The target is a GAF domain-containing protein from an unclassified Variovorax, possibly just one domain of it.

Target sequence: MGLPRTLQTLSSILDAEGPSNGLAFLNEGVLHRYSAIYRLSGLTLKNVLLHDKAGKLRPEYLAAIPFDSSYCQFVVRDGQFRTDNSAADTRLRGYSYPSIALSYHSVPILNPSGEIWGTLSHFDTAALPLPDDEFALLKGAAPLLASFLVEP

Starting nanobody binder, numbered sequentially along the chain: QVQLQESGGGLVQAGGSLRLSCAASGTLRFVFRMGWYRQAPGKERELVAGISSGGRTDYADSVKGRFTISRDNAKNTVYLQMNSLKPEDTAVYYCAVEILSLRRVGESNDYWGQGTQVTVSS

Predicted complex (target, then binder):
């Protein structure tokens, strides 16, 4: 099968099958168990969509995450955030974050005014790299997903 | 516009204690990190202690076990309890806060207090 790993392919999947299948397509190309969309609502990240490679029901602890102990803090501060292994990442010294998720690669999803709406991420409890081409795809995917998720 | 009001400095004998406080006010979006730095005459400014909004702390090795940082998020106030003070703790102590806008990504600002003198006599 091996559909091309391009924004054009993603856009076609989104148009024909919707954002859950678009997120599944993004996950198929990476080792990470989870790919997710979270919305920042107040100071809480609420899960909007989750793809679990293992096909399990979403655990309740993934349904909502406090902003002040999330990786989203660094996405907001820096415009994106990537770590292959948070346990070895000295940038995280002195900050609160969900240490059980060792790998996390994420970009912001913006509303039409350019303000933060939420995040699009790949994450796993294992330490895992994300190829630069897949992170570039994730960055390009965020605006496409925003058109299906963010109300004008 | 953010204002920092520091208090609690002064003169103390070696072995004594002081408690510094710093209240942040003004246009606060999200106070991401608060902390204390110090600068002794002729030396570089150094981190003493920091605390994130989630409560994670970080200390300079020279103060571990003697100083405790804490934070009241409702009041946007950070405290530094300094115990077992030594003459080498003598410095100007600066409050610092890092604030995130939560509107646009990549927008953060650092704010500094005017400093408060701590003098530890032998």

All structures and changes in binding described here are computed predictions, not measurements.

The first step makes two binder edits, p.Ser53Asn in CDR2 and p.Gly106Thr in CDR3. Ser53 grazes the target's Asp68 and Gln73, while Gly106 forms a backbone hydrogen bond with its Val76. Predicted affinity falls far below that of the starting design, which remains the baseline. No reliable pose emerges. Glycine has no side chain, so threonine may crowd a close approach between backbones, although the asparagine could also contribute.

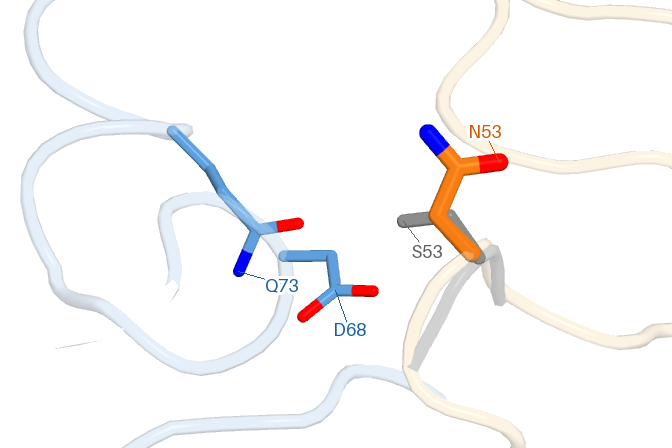
The p.Ser53Asn edit, laid onto the earlier pose near target Asp68 and Gln73, with the old side chain gray, the new one orange and target residues blue. Here and below, any dashes link polar atoms that lie close in one sampled model; the description keeps to bonds found in a majority of the models.

Next come p.Arg56Lys in CDR2 and p.Ser101Asn in CDR3. Arg56 lies against the target's Gly94, Tyr95 and Ser96, hydrogen bonding to the latter two; Ser101 has no steady contact. The variant is predicted to stick better and becomes the baseline. Lys56 keeps only the packing on Gly94 and Tyr95, and Asn101 brushes target Val76. Elsewhere, binder Tyr59 gains a backbone hydrogen bond to target Arg93 and binder Leu102 reaches Val76, while binder Arg103 loses its backbone bond to target Ile116. The arginine's hydrogen bonds appear dispensable, but neither edit can be credited alone.

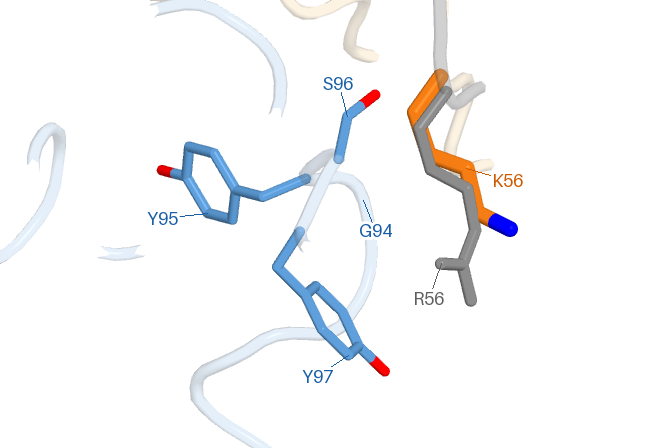
The p.Arg56Lys edit beside target Gly94, Tyr95, Ser96 and Tyr97.

The edits p.Arg33Gly in CDR1 and p.Ser52Leu in CDR2 replace residues that both rest on target Tyr95. Of baseline and variant, the baseline is the better predicted binder by far. Leu52 packs against target Gly94 and Tyr95, but Gly33 makes no lasting contact, and binder Asp58 and Tyr59 lose contacts with target Arg93. Removing one side chain and enlarging another may shift how the binder sits on this loop.

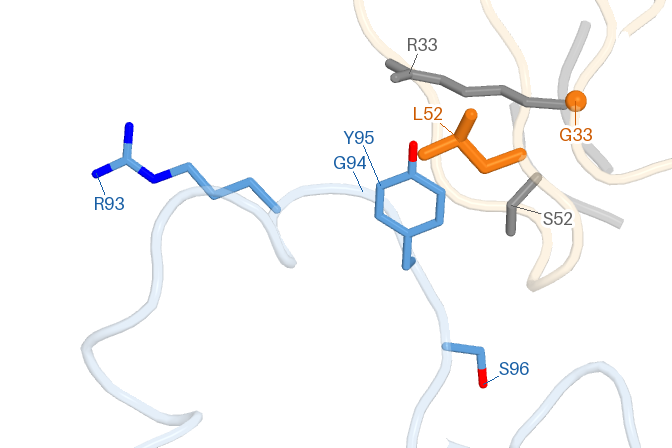
The p.Ser52Leu and p.Arg33Gly edits with target Arg93 through Ser96.

The following step pairs p.Ser52Asp, at that same Tyr95 contact, with p.Asn101Trp, where asparagine only skims target Val76. Computed affinity drops sharply relative to the baseline, and the complex cannot be placed with confidence. Burying a carboxylate beside an aromatic ring could be costly, as could fitting tryptophan into CDR3.

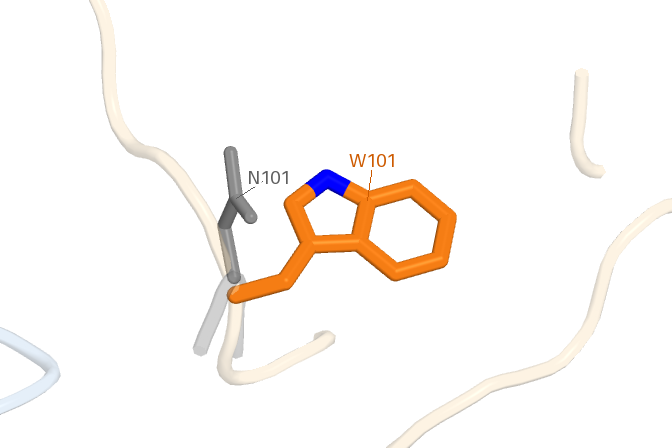
The p.Asn101Trp edit laid onto the earlier pose, with no target residue near enough to draw.

Now p.Ser52His accompanies p.Ser108Ile in CDR3. Ser52 rests on target Tyr95, and Ser108 lightly touches target Arg77. The variant is expected to stick about as well as the baseline, which is retained. His52 packs against and hydrogen bonds to Tyr95, Ile108 leans on Arg77, and binder Leu102 reaches target Leu40 and Ile116. However, binder Phe32 and Arg33 stop packing on Tyr95, and binder Asp58 on target Arg93. Gains and losses seem to cancel, but position 52 can evidently hold something larger than serine.

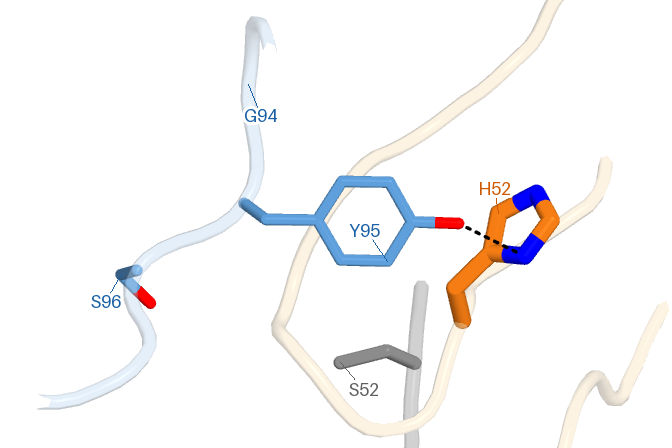
The p.Ser52His edit beside target Gly94, Tyr95 and Ser96.

The next edits are p.Phe30Gly in CDR1 and p.Ser52Ile. Phe30 covers the target's Leu43 and Phe67, while Ser52 meets its Tyr95. Of the two designs, the baseline is predicted to bind better. Ile52 packs on target Gly94 and Tyr95, but binder Arg33, Lys56 and Asp58 each lose packing along that loop. Gly30 contributes no contact, and uncovering a hydrophobic patch plausibly explains part of the decline.

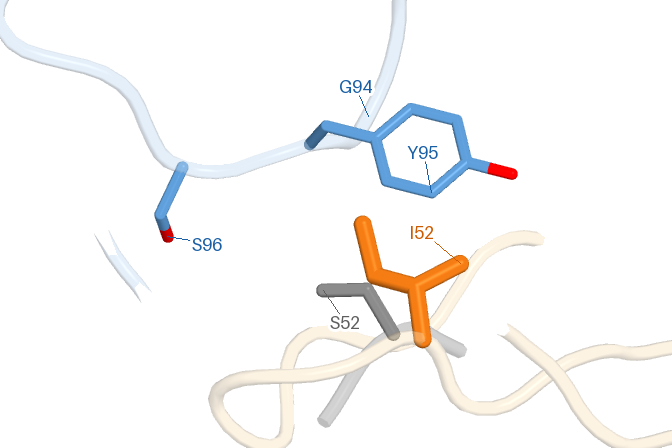
The p.Ser52Ile edit next to target Gly94, Tyr95 and Ser96.

In CDR3, p.Glu98Lys, p.Gly106Leu and p.Ser108Thr arrive together. Glu98 hydrogen bonds to target Tyr95, Gly106 to the backbone of target Val76, and Ser108 grazes target Arg77. Predicted affinity is greatly reduced from the baseline, with no dependable pose. A side chain at position 106 is again a suspect, though the charge reversal at 98 may also matter near the positive Arg77.

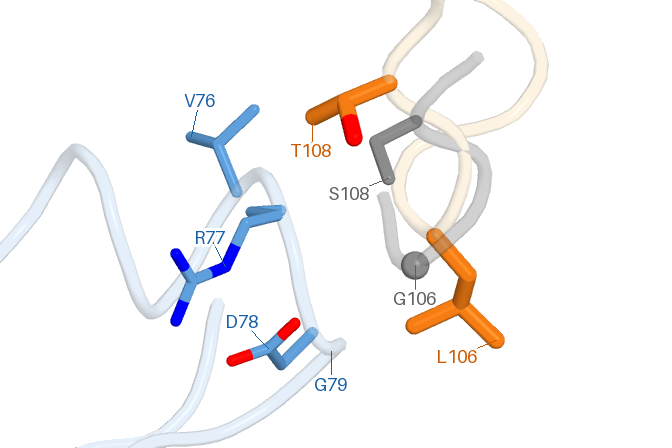
The p.Gly106Leu and p.Ser108Thr edits with target Val76 through Gly79.

Also in CDR3 are p.Leu100Tyr and p.Arg103Ile. Leu100 nestles against the target's Phe67, Val76 and Arg77, and Arg103 forms a salt bridge with its Glu115. The variant is modelled to stick much worse than the baseline, and its placement is uncertain. Tyrosine may be too large for the leucine's niche, and isoleucine cannot pair with a negative charge.

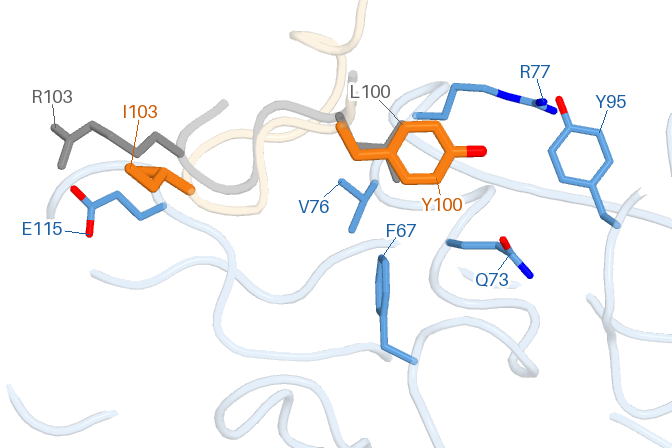
The p.Leu100Tyr and p.Arg103Ile edits among target Phe67, Gln73, Val76, Arg77, Tyr95 and Glu115.

Another CDR3 step combines p.Ile99Glu and p.Glu107Ile. Ile99 has no steady contact, and Glu107 only brushes target Val76 and Arg77. Here the better predicted binder is the variant, which becomes the baseline. The new side chains touch the target no more than the old ones. Binder Ser53 gains a hydrogen bond to target Gln73, and binder Arg103 recovers its backbone bond with target Ile116, while binder Leu102 slips off Val76. Contacts at the edited sites do not explain the gain; an effect on loop shape is possible.

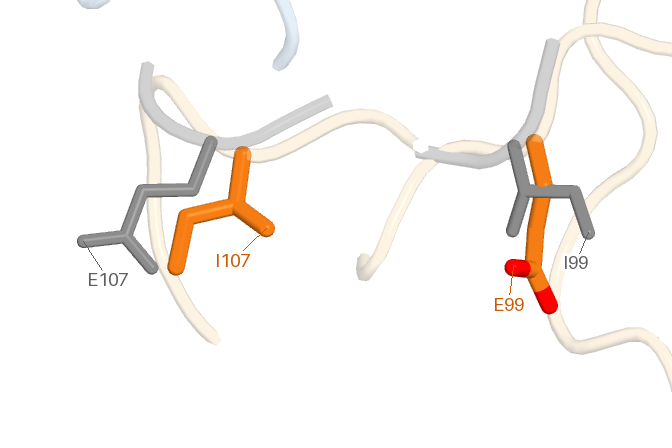
The p.Glu107Ile and p.Ile99Glu edits, with no target residue close enough to show.

Next, p.Arg33Ile is paired with p.Arg103Lys. Arg33 lies on target Tyr95; Arg103 has its salt bridge to target Glu115 and backbone bond to target Ile116. Computed affinity falls steeply against the baseline, and no trustworthy pose is found. Lysine preserves the charge, so the cause may be the loss of arginine's reach and flat guanidinium group, or a poor fit of branched isoleucine at 33.

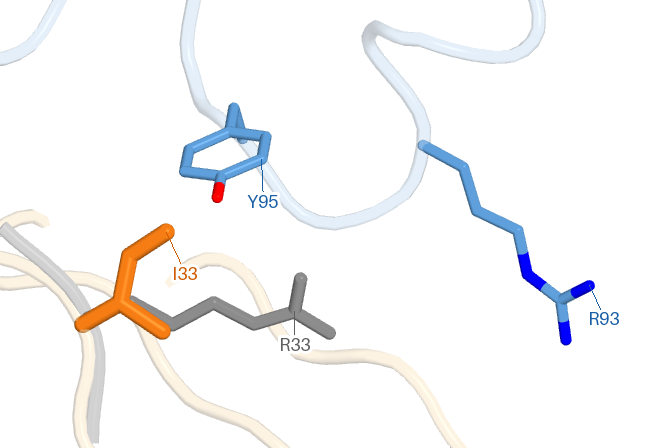
The p.Arg33Ile edit laid onto the earlier pose near target Arg93 and Tyr95.

The CDR1 edits p.Phe30Glu and p.Phe32Val follow. Phe30 contacts the target's Leu43, Phe67 and Asp68, and Phe32 sits among its Gln73, Phe74, Arg77 and Tyr95. The variant is predicted to stick far less well than the baseline. Glu30 still meets Leu43 and Phe67, but Val32 only grazes its neighbors, and the hydrogen bonds to target Gln73 and Ile116 gained earlier disappear. A charge probably suits the hydrophobic patch poorly, while valine seems too short to replace the ring.

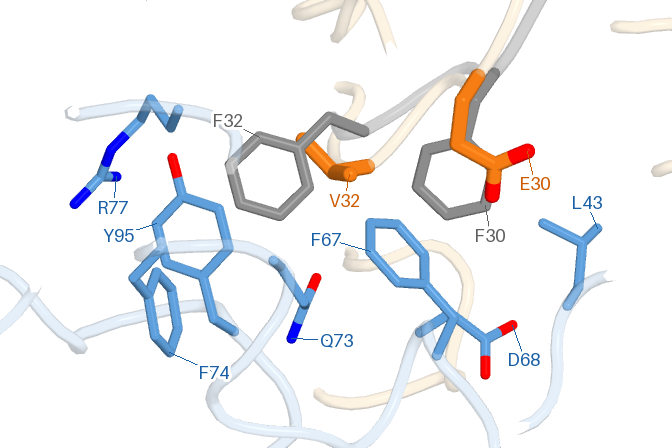
The p.Phe30Glu and p.Phe32Val edits with target Leu43, Phe67, Asp68, Gln73, Phe74, Arg77 and Tyr95.

In CDR2, the next step makes p.Gly54Tyr and p.Asp58Glu. The backbone of Gly54 hydrogen bonds to target Ser96, and Asp58 packs on target Arg93 and Gly94, forming a salt bridge with the arginine. The baseline is the better predicted binder of the two. Tyr54 packs against target Phe74 and Tyr95 and hydrogen bonds to target Arg91 and Ser96. Yet Glu58 loses steady contact, and binder Phe32, Arg33 and Ser52 all stop packing on Tyr95. The new ring may win its contacts by displacing more useful ones.

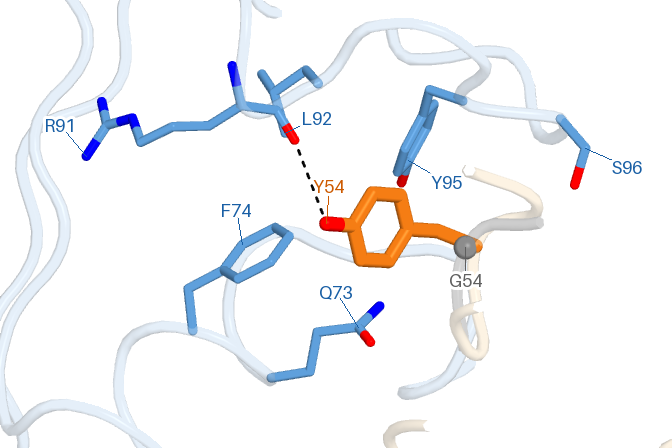
The p.Gly54Tyr edit, with the old binder laid onto the new pose, among target Gln73, Phe74, Arg91, Leu92, Tyr95 and Ser96.

Then p.Leu102Met joins p.Gly106Leu in CDR3. Leu102 rests on target Phe67, and Gly106 bonds to the backbone of target Val76. Predicted affinity is far lower than the baseline's, without a convincing pose. Methionine is a fairly conservative replacement, and every variant lacking Gly106 has lost its pose, which points toward the glycine, although it is never edited alone.

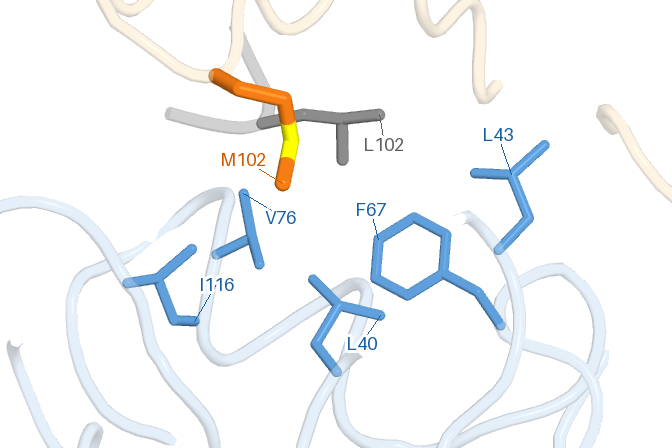
The p.Leu102Met edit laid onto the earlier pose near target Leu40, Leu43, Phe67, Val76 and Ile116.

The next step brings p.Arg29Ser and p.Arg33Phe in CDR1 together with p.Asp110Ile in CDR3. Only Arg33 has a steady contact, with target Tyr95. The variant is expected to stick better and takes over as the baseline. Phe33 just skims Tyr95, and Ser29 and Ile110 make no stable contact. Binder Ser52 gains a hydrogen bond to the backbone of target Gly94, and binder Leu102 returns to target Val76. Binder Glu98 loses its polar bonds to target Arg77 and Tyr95, and binder Arg103 its backbone bond to target Ile116. The contacts offer no clear explanation, though shedding positive charge near the target's arginines might help.

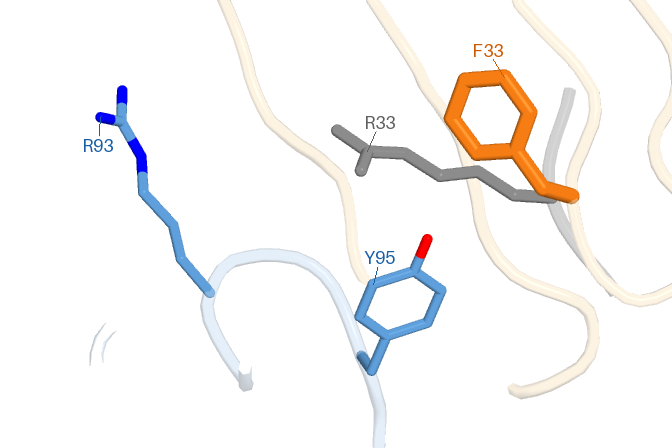
The p.Arg33Phe edit beside target Arg93 and Tyr95.

The CDR2 edits p.Lys56Trp and p.Asp58Ile replace a lysine lying along target Gly94 and Tyr95 and the aspartate paired with target Arg93. Between baseline and variant, the prediction strongly favors the baseline. The variant has no well-defined pose. Isoleucine cannot form the salt bridge that glutamate also failed to keep, and tryptophan may add crowding.

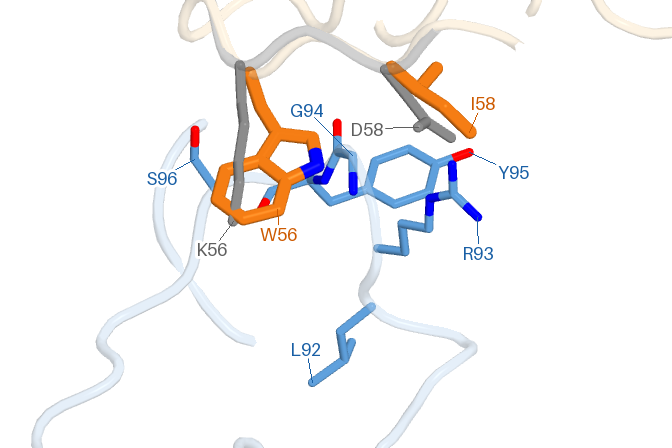
The p.Lys56Trp and p.Asp58Ile edits laid onto the earlier pose beside target Leu92 through Ser96.

Nearby are p.Ser52Gln and p.Thr57Gly. Ser52 hydrogen bonds to target Gly94 and packs on target Tyr95, while Thr57 grazes Gly94. Modelled affinity decreases greatly from the baseline. Gln52 keeps only the Tyr95 contact, and Gly57 has none. Binder Lys56 leaves Gly94 and Tyr95, and binder Ser53 releases target Gln73. This suggests that CDR2 as a whole is unsettled, perhaps by glycine's flexibility or glutamine's different hydrogen-bonding geometry.

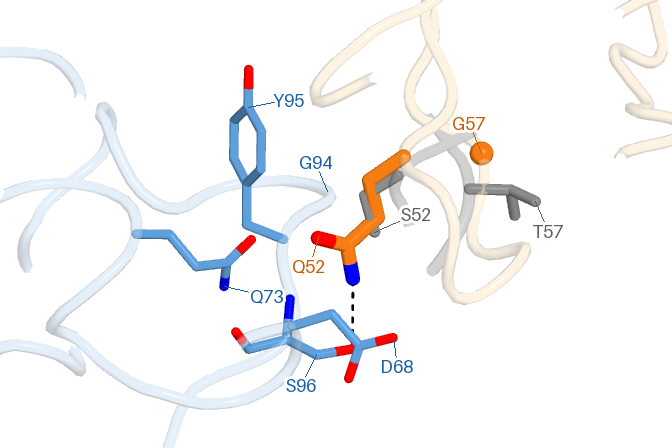
The p.Ser52Gln and p.Thr57Gly edits with target Asp68, Gln73, Gly94, Tyr95 and Ser96.

The edits p.Phe32Gln, p.Glu98Asp and p.Arg103Tyr are made together. Phe32 packs among the target's Gln73, Phe74, Arg77 and Tyr95, Glu98 brushes the latter two, and Arg103 rests on target Glu115. The variant is predicted to stick much worse than the baseline. Gln32 hydrogen bonds to Gln73 and still meets Tyr95, but stops packing on Phe74 and Arg77. Asp98 and Tyr103 keep their predecessors' contacts, while binder Ser52 and Ser53 lose their hydrogen bonds to the target. The missing ring at 32 is a likely contributor, as is the lost charge opposite Glu115.

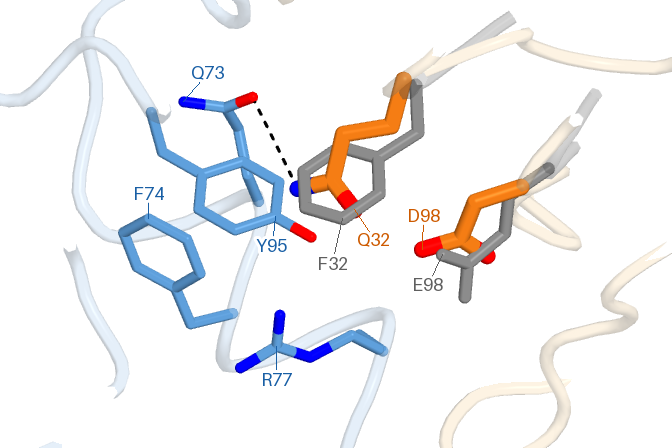
The p.Phe32Gln and p.Glu98Asp edits among target Gln73, Phe74, Arg77 and Tyr95.

The best design overall carries p.Arg29Ser, p.Arg33Phe, p.Arg56Lys, p.Ile99Glu, p.Ser101Asn, p.Glu107Ile and p.Asp110Ile. It is predicted to bind far better than the starting nanobody, with a confidently modelled interface.

Final sequence: QVQLQESGGGLVQAGGSLRLSCAASGTLSFVFFMGWYRQAPGKERELVAGISSGGKTDYADSVKGRFTISRDNAKNTVYLQMNSLKPEDTAVYYCAVEELNLRRVGISNIYWGQGTQVTVSS

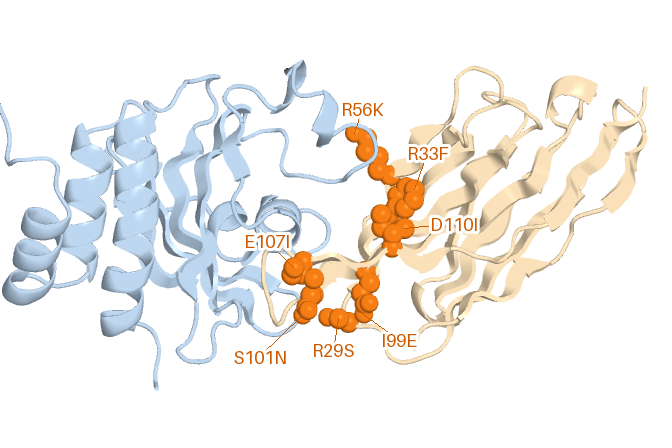
The whole final complex, with the target pale blue, the binder pale orange and side chains that differ from the start as orange spheres.

Because edits always come in groups, the preferences at single positions are inferences. The predictions favor aromatic rings at binder positions 30 and 32, the first over target Leu43 and Phe67 and the second among target Gln73, Phe74, Arg77 and Tyr95. In CDR3 they favor keeping Leu100 and Leu102 against target Phe67 and Val76, Arg103 beside target Glu115, and glycine at 106 for the backbone bond to Val76. Binder Val105, never edited, adds hydrophobic packing around target Pro108, Leu110 and Ile116.

Along the target's Arg93 to Tyr95 loop, the predictions favor serine at binder position 52, with histidine tolerated, lysine at 56 and aspartate at 58 for the salt bridge. Serine at binder position 53 supplies a hydrogen bond to target Gln73. They disfavor small or polar replacements for Phe30 and Phe32, a side chain at 106, and added bulk that disturbs existing packing on target Tyr95. The predicted gains come mostly with edits at the margins of the interface that leave these central residues in place.